The binder covered a helical patch on a TPR repeat-containing protein from Chthoniobacter flavus. Leucines and a phenylalanine made up the greasy middle of this surface, small glycines and alanines left open ground beside them, and arginine, histidine and glutamate side chains lay around the edges.

Target sequence: MRPVTVHDMLEVARHHHRAGRLAEAEQLYRQILALQPRHAEALHLLGVLAHQVGRNDLATDWIQQSIAIDANNMAAYSSLAQVKCAQGLLEDAAITLRQAAQKCPASAEIYGNLGVILLHQKHFEEAILALRRAIHLNPDFADAFSNLGAALAQTGNLNEALGAYRRAIALKPNFAEAHNNFGNALRELGELAGC

Starting design, an 88-residue minibinder: DDDDDDSLVNKKKLKKKLKKKYKKAIKEKLGSDDDDDVDEVLDEVVILFFSYLGDNVNPDKDPTKKEERAVDILIDLLVEELKAKKKQ

Folding the sequences together gives this model.
């Protein structure tokens, strides 16, 4: 009879977590950490769970510990940025994602998330750079195209914004926000040419 | 059912007007004498026009000046898309 491993416990905990059985998942993550206090993935997932229940202070602490143990887990950086964004700490979220981009410069998701944070900060020129990097890494990244369109529109580049929105719609035909923004940009350009 | 037939008629009427006005310009922008390329661009312009711009209550009504400026923008966009597609 094979003994139950920490890996076995983690897979059961993840199953409970995905099913929304948060108390059961938490119990297992804590049992894993009692056996292995420096288990990076258990720390990360316990932090995700803490965020889900509104304990962003605990979420930040546990996810930061996870990153300190395993600095190559891009999912942990993304989780930390999400927690910081939910707290309104947009500059801290951007710093987190820049750190992740230095560790893994080939992750389209990290650059896409950075672009979103920069958009919320109204740092539109920087958002354009991050989103173009994301699209270069993943040319099928519909959300990055839509967010690039938004950043371009905010800097007055409405013609380029149309192109970006159109690519987002081509990749994701039911993308309601991209449709609305394409129409608004097109109508705005028709108005500007008359003035 | 009848709405579908009227929609196709309206799209054909608009395409005909736009082709008469823009055929030469589209060929010049594309660097192509291919009428199929003109049709490909204008088919999409017509779709986008009725999706985002036009009120199609009167199918014989010409586009407004604002709508014509938007059509110019769509043509430029779609010509560049077709040129990029052909280089692949």
């Amino acid at each position: 009879m094979r003994p139950v491993t920490v890996h076995d416990m983690l897979e059961v905990a993840r199953h409970h977590h995905r099913a929304g059985r948060l108390a059961e998942a938490e119990q297992l993550y804590r049992q894993i950490l009692a056996l292995q206090p420096r288990h990076a993935e258990a720390l990360h997932l316990l932090g995700v769970l803490a965020h889900q229940v509104g304990r962003n202070d605990l979420a930040t602490d546990w996810i930061q510990q996870s990153i300190a143990i395993d600095a190559n887990n891009m999912a942990a950086y993304s989780s930390l940025a999400q927690v910081k964004c939910a707290q309104g700490l947009l500059e801290d979220a951007a710093i987190t994602l820049r750190q992740a981009a230095q560790k893994c410069p080939a992750s389209a998701e990290i650059y896409g998330n950075l672009g979103v944070i920069l958009l919320h900060q109204k740092h539109f020129e920087e958002a354009i750079l991050a989103l173009r990097r994301a699209i270069h890494l993943n040319p099928d990244f519909a959300d990055a195209f839509s967010n690039l369109g938004a950043a371009l529109a905010q800097t007055g580049n409405l013609n380029e914004a149309l192109g970006a929105y159109r690519r987002a719609i081509a990749l994701k035909p039911n993308f309601a926000e991209a449709h609305n923004n394409f129409g608004n940009a097109l109508r705005e350009l028709g108005e500007l040419a008359g003035c | 059912d009848d709405d579908d037939d009227d929609s196709l008629v309206n799209k054909k009427k608009l395409k005909k007007k736009l082709k008469k006005k823009y055929k030469k310009a589209i060929k010049e922008k594309l660097g192509s004498d291919d009428d199929d390329d003109v049709d490909e661009v204008l088919d999409e312009v017509v779709i986008l026009f009725f999706s985002y711009l036009g009120d199609n209550v009167n199918p014989d009504k010409d586009p407004t000046k604002k709508e014509e400026r938007a059509v110019d923008i769509l043509i430029d966009l779609l010509v560049e898309e077709l040129k990029a597609k052909k280089k692949q």

The binder's second helix set Glu44 against the target's Arg166, Tyr52 against His179, Phe182, Gly183 and Arg187, and Leu53 against Leu186. Its third helix laid Ala70, Ile73, Leu74 and Leu77 over the target's Phe182, Leu186 and Leu189, with charged residues at either end of the row.

All structures and binding changes described here were computed, and none was measured in the lab. Each candidate was built from and compared with the reference, meaning the best design up to that point.

## Candidate 1

With L48R, L53V, L74Q and L78D, predicted binding was much weaker, and the binder could not be placed reliably. Its Leu53 and Leu74 had rested on the target's Leu186, while Leu48 and Leu78 had grazed Arg166. Trading so much hydrocarbon for polar and charged groups probably spoiled the fit, though no single mutation could be blamed.

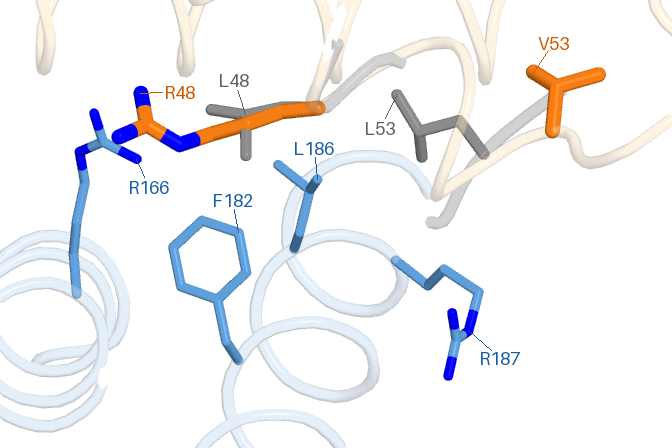
L53V and L48R overlaid on the reference pose near the target's Arg166, Phe182, Leu186 and Arg187, with old side chains gray, new ones orange and target residues blue. Only one of the repeated predictions is pictured each time, with dashes for its possible hydrogen bonds; the description keeps to bonds found in a majority of the models.

## Candidate 2

E81K was expected to make a far weaker binder. Glu81, on the third helix, had formed a salt bridge with the target's Arg166, and the lysine version had no dependable binding mode. The likely cause was that attraction had turned into repulsion.

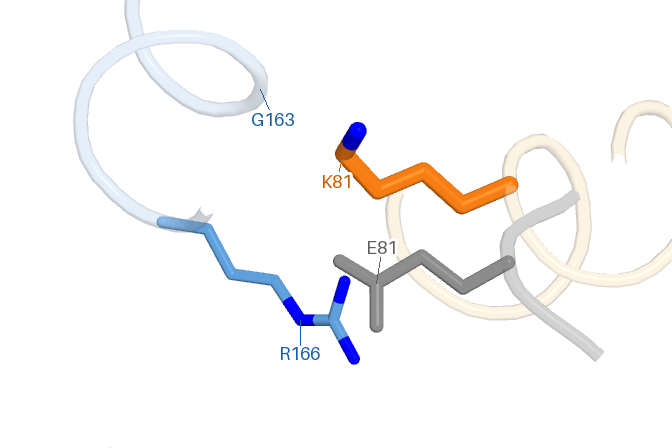
E81K beside the target's Gly163 and Arg166.

## Candidate 3

The combination of L53D, K66Y, L77H and L78W was computed to be strongly unfavorable, leaving the binder's position uncertain. It removed Lys66's salt bridge to the target's Glu191 and put polar groups where leucines had met Leu186 and Phe182. The bulky tryptophan may also have crowded the target's Arg166.

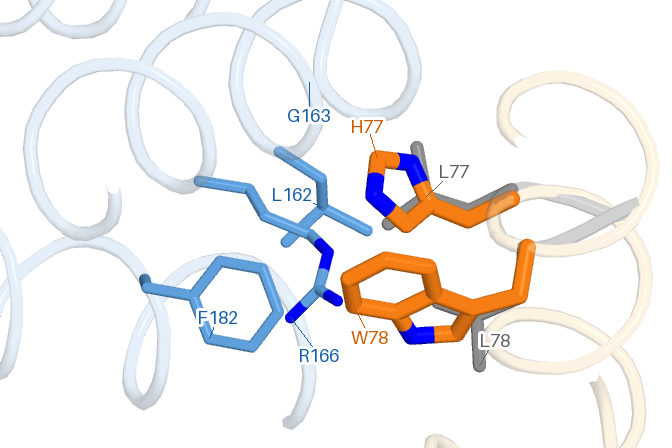
L77H and L78W overlaid on the reference pose, with the target's Leu162, Gly163, Arg166 and Phe182.

## Candidate 4

Predicted affinity was lower with R69Q. From the third helix, Arg69 had lain across the target's Gly190, Ala193 and Gly194 and hydrogen-bonded to the backbone of Gly190. Glutamine kept the Ala193 contact and bonded to the Gly194 backbone instead, while the binder's Leu74 picked up Phe182. The longer arginine apparently covered this open stretch better.

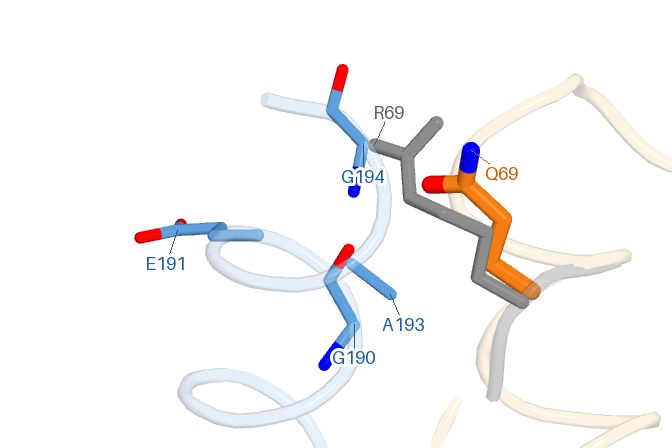
R69Q with the target's Gly190, Glu191, Ala193 and Gly194.

## Candidate 5

E81D gave stronger predicted binding. Aspartate preserved the salt bridge to the target's Arg166 with a side chain one carbon shorter. The binder's Leu48 now settled against Arg166, Ile169 and Phe182, while its Tyr52 lost the hydrogen bond to His179 and its contacts with Phe182 and Gly183. The shorter acid may have allowed a snugger seating around the arginine. This candidate became the reference.

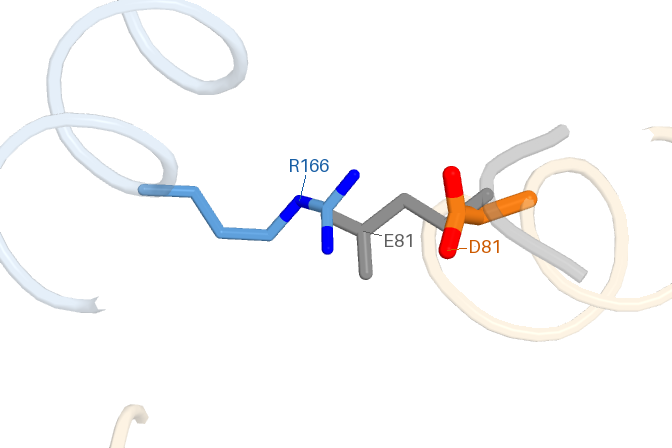
E81D next to the target's Arg166.

## Candidate 6

Together, K66S, A70V, L74D and L77G made predicted binding much weaker, and no trustworthy complex emerged. These third-helix positions had engaged the target's Glu191, Leu186, Phe182 and Arg166. Aspartate is costly to bury against hydrophobic side chains, and glycine both leaves a hole and loosens a helix, so several explanations were plausible.

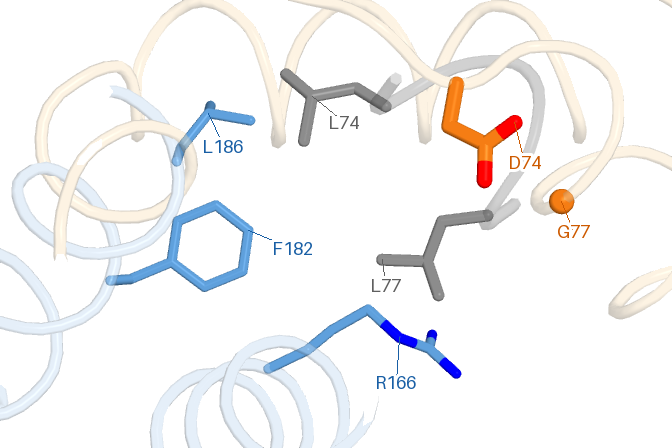
L74D and L77G overlaid on the reference pose near the target's Arg166, Phe182 and Leu186.

## Candidate 7

D76N was computed to be highly unfavorable. Asp76 sat on the third helix without any lasting hold on the target, yet swapping it for its neutral amide left the docking unresolved. The contacts offered no explanation.

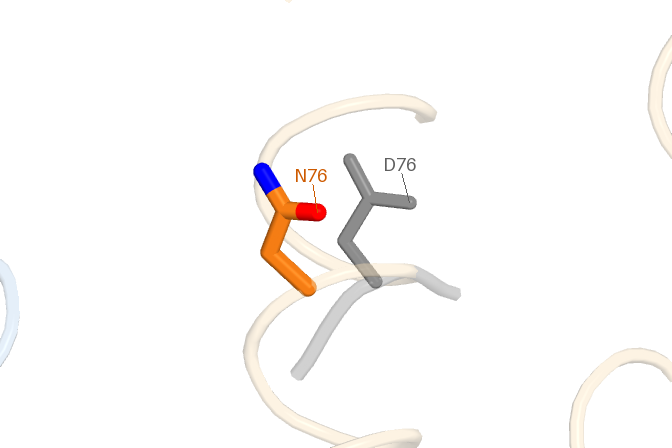
D76N, with no target residue close enough to draw.

## Candidate 8

A design carrying V45M, L53A, K65E and V71I was expected to be a stronger binder. None of these second- and third-helix positions consistently touched the target before or after, including Leu53, which no longer held its starting contact. Elsewhere, the binder's Leu77 regained the target's Phe182, and Leu48 let go of Ile169. The benefit was presumably indirect and could not be assigned to one mutation. All four were carried into the new reference.

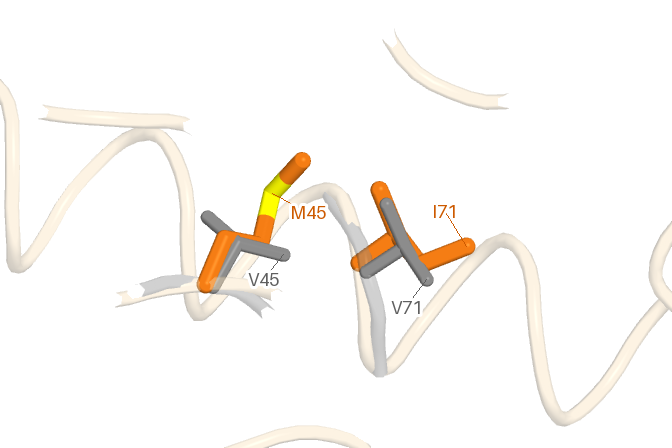
V45M and V71I, with no target residue within drawing range.

## Candidate 9

Predicted affinity fell steeply with Y52Q, I73Y, L74E and D81L, and the model found no convincing arrangement. The binder's Tyr52, Ile73 and Leu74 had all leaned on the target's Leu186, and Asp81 had paired with Arg166. Adding polar groups to the greasy center while removing that acid probably hurt in both places.

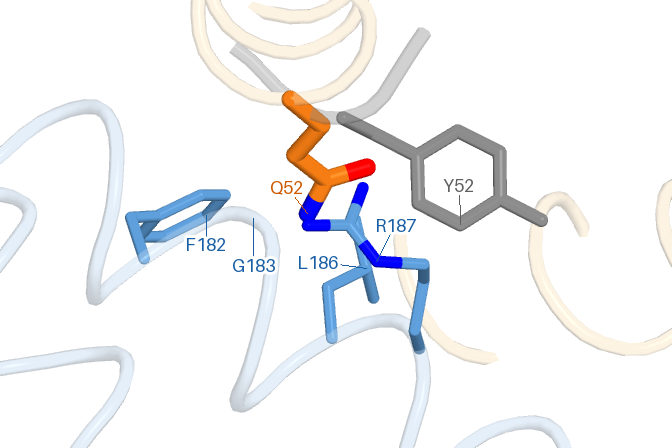
Y52Q overlaid on the reference pose, with the target's Phe182, Gly183, Leu186 and Arg187.

## Candidate 10

I73F led to much weaker predicted binding. The third-helix phenylalanine kept isoleucine's contacts with the target's Leu186 and Leu189 and even reached Leu162. However, the binder's Arg69 lost its hydrogen bond to Gly190 and its contacts with Ala193 and Gly194. The larger ring seemed to extend its own reach at the expense of a neighbor one turn away.

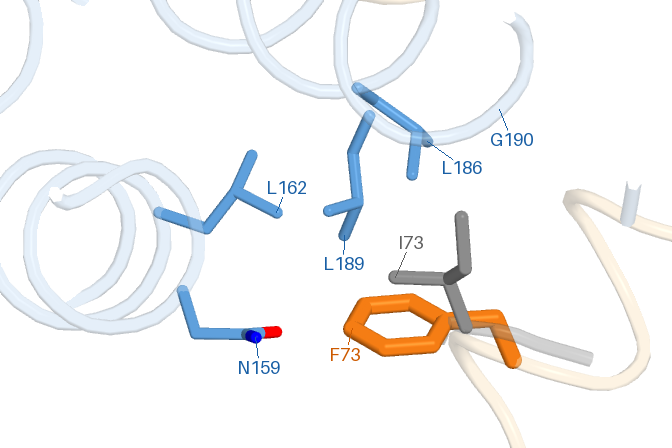
I73F among the target's Asn159, Leu162, Leu186, Leu189 and Gly190.

## Candidate 11

With K17L, the design was expected to bind far more weakly. Position 17 lay on the first helix, clear of the interface with either side chain. The binder's Lys66 regained a salt bridge to the target's Glu191 and its Leu77 reached Leu162, so the contacts did not account for the drop.

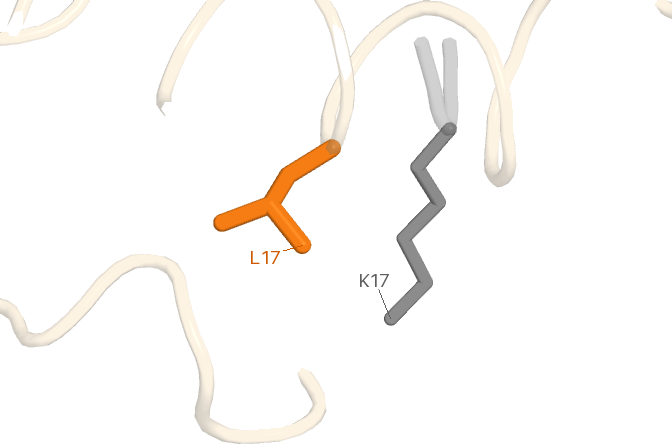
K17L, too far from the target for any of its residues to appear.

## Candidate 12

L48Q, S51A, A70K and L78G were computed to be very unfavorable as a set, with no reliable placement on the target. The binder's Ser51 had hydrogen-bonded to the target's His179, which an alanine side chain cannot do. The other mutations put an amide by Phe182, placed a long lysine where alanine had fitted against Leu186, and stripped away a leucine beside Arg166. Any of these could have contributed.

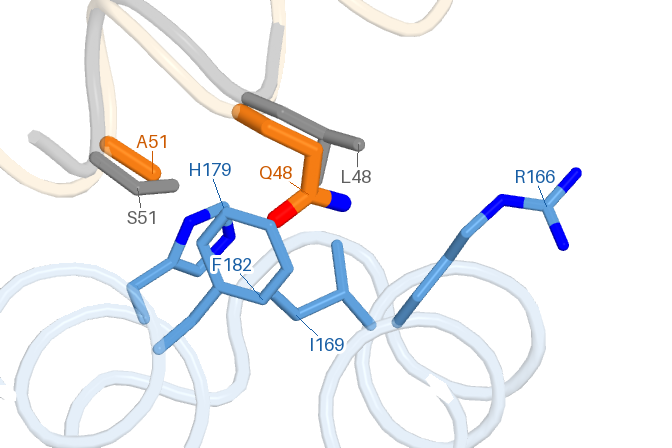
L48Q and S51A overlaid on the reference pose near the target's Arg166, Ile169, His179 and Phe182.

## Candidate 13

Predicted binding was far weaker for E44L, Y52H, L74Y and L77K, and the complex was poorly defined. Glu44's salt bridge to the target's Arg166 was removed, and lysine brought a like charge to where Leu77 had touched that arginine. Positions 52 and 74, both against the target's Leu186, changed shape too, so the charges may have been only part of the cause.

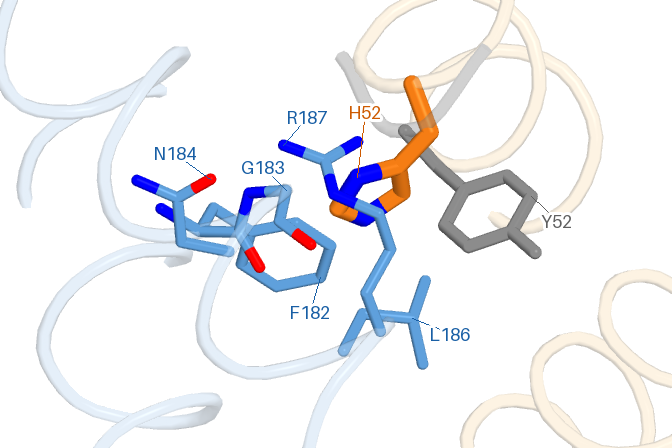
Y52H overlaid on the reference pose, with the target's Phe182, Gly183, Asn184, Leu186 and Arg187.

## Candidate 14

L48F sharply lowered predicted affinity. On the second helix, Leu48 had nestled against the target's Arg166 and Phe182, but with phenylalanine the binder found no clear seat. Both side chains are hydrophobic, which suggested that the rigid ring was too large or poorly shaped for the space.

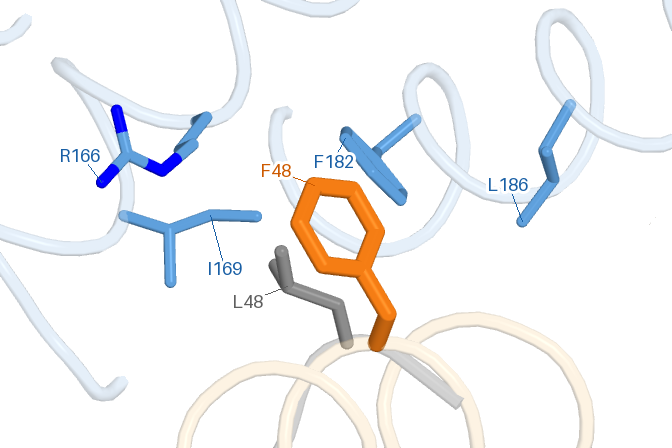
L48F overlaid on the reference pose beside the target's Arg166, Ile169, Phe182 and Leu186.

## Candidate 15

The L78A design was expected to be a much weaker binder. Leu78 had reached from the third helix to the target's Arg166, and alanine fell short. The neighboring Leu77 also left Arg166 and met Leu162. These leucines probably cradled the arginine and helped position it for its salt bridges.

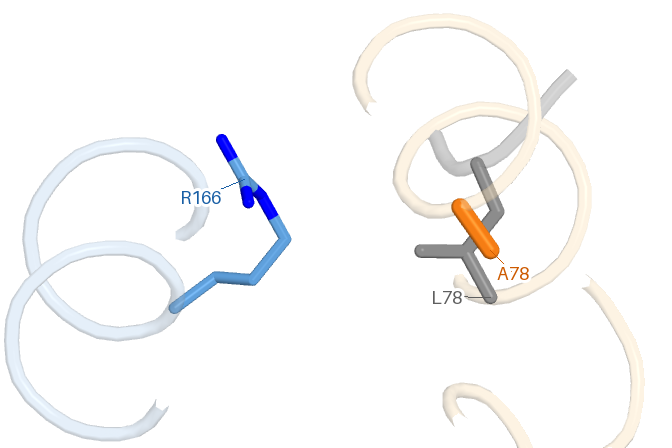
L78A near the target's Arg166.

## Candidate 16

Predicted affinity was higher with L74I. Like leucine, the third-helix isoleucine touched the target's Phe182 and Leu186. Around it, the binder's Ser51 gained contact with Phe182, Arg69 with Gly190, and Lys66 formed a salt bridge with Glu191. Moving the side chain's branch point while keeping its size and greasiness may have let the helices sit better. This design became the reference.

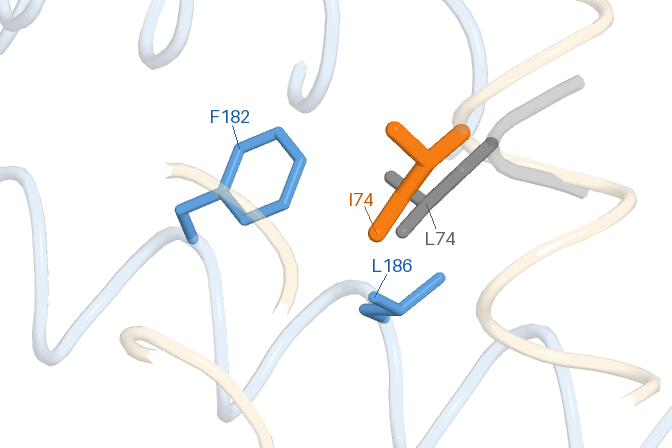
L74I against the target's Phe182 and Leu186.

## Candidate 17

A25Q left predicted binding essentially unchanged. Neither side chain engaged the target from this first-helix position. The salt bridge between the binder's Lys66 and the target's Glu191 disappeared at no evident cost, suggesting that it mattered little. The mutation was not kept.

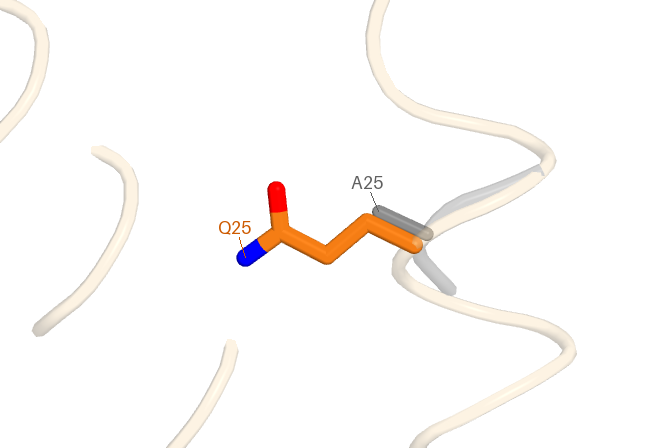
A25Q, with no target residue near enough to show.

## Candidate 18

E44Q, L48M, L77A and D81S together made predicted binding much weaker, and no credible pose was found. All four binder positions had touched the target's Arg166. Neutralizing the acids removed their salt bridges, while alanine could hardly match Leu77's reach across the target's Leu162, Gly163 and Phe182. The individual effects could not be separated.

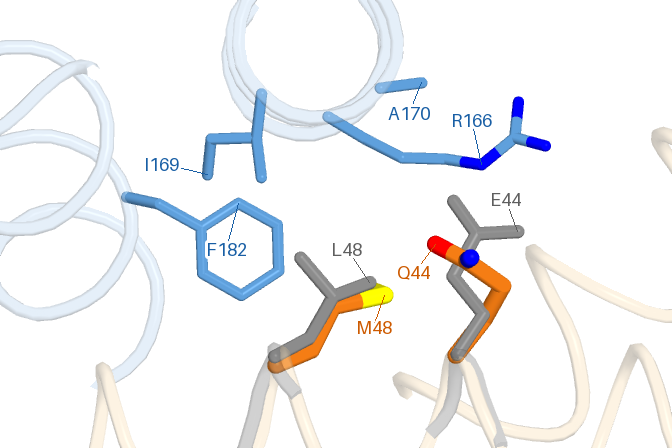
L48M and E44Q overlaid on the reference pose, with the target's Arg166, Ile169, Ala170 and Phe182.

## The final design

The best design overall was candidate 16, which carried V45M, L53A, K65E, V71I, L74I and E81D. Its interface was modelled with confidence, and its predicted binding was far stronger than that of the starting design.

Final sequence: DDDDDDSLVNKKKLKKKLKKKYKKAIKEKLGSDDDDDVDEVLDEMVILFFSYAGDNVNPDKDPTEKEERAIDIIIDLLVEDLKAKKKQ

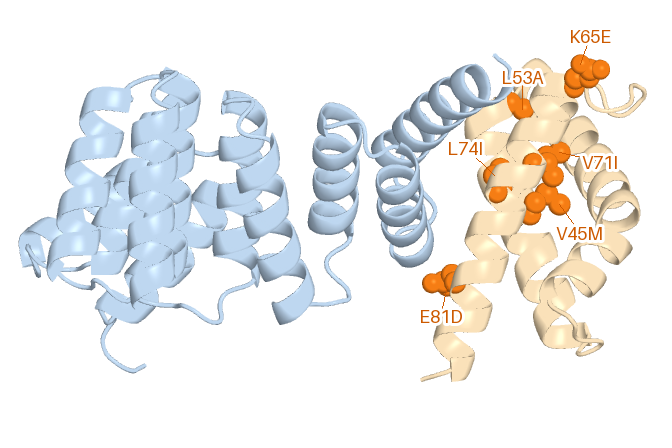
The final complex, with the target pale blue, the binder pale orange and the side chains that differ from the start as orange spheres.

## What this target wants

The predictions favored surrounding the target's Arg166 with acids and leucines from the binder: Glu44 and Asp81 for salt bridges, and Leu48, Leu77 and Leu78 for close packing. At position 81, aspartate did better than glutamate, and lysine did far worse. The binder's Lys85 remained near that arginine as a like charge, but was never varied.

Over the target's Phe182, Leu186 and Leu189, the predictions favored aliphatic side chains of closely matched size, with Ala70, Ile73 and Ile74 in the best design. At the edges, they preferred arginine to glutamine at position 69, across from the target's Gly190, Ala193 and Gly194. The binder's Ser51 hydrogen-bonded to His179, and Tyr52 lay against Leu186 and Arg187, although neither was tested alone.

The changes to avoid, by these predictions, were phenylalanine at binder position 48 or 73, shrinking Leu78, positive charge at 81, and combinations that put polar groups into the hydrophobic center. The D76N and K17L results added a caution: even residues that did not touch the target could matter greatly to predicted binding.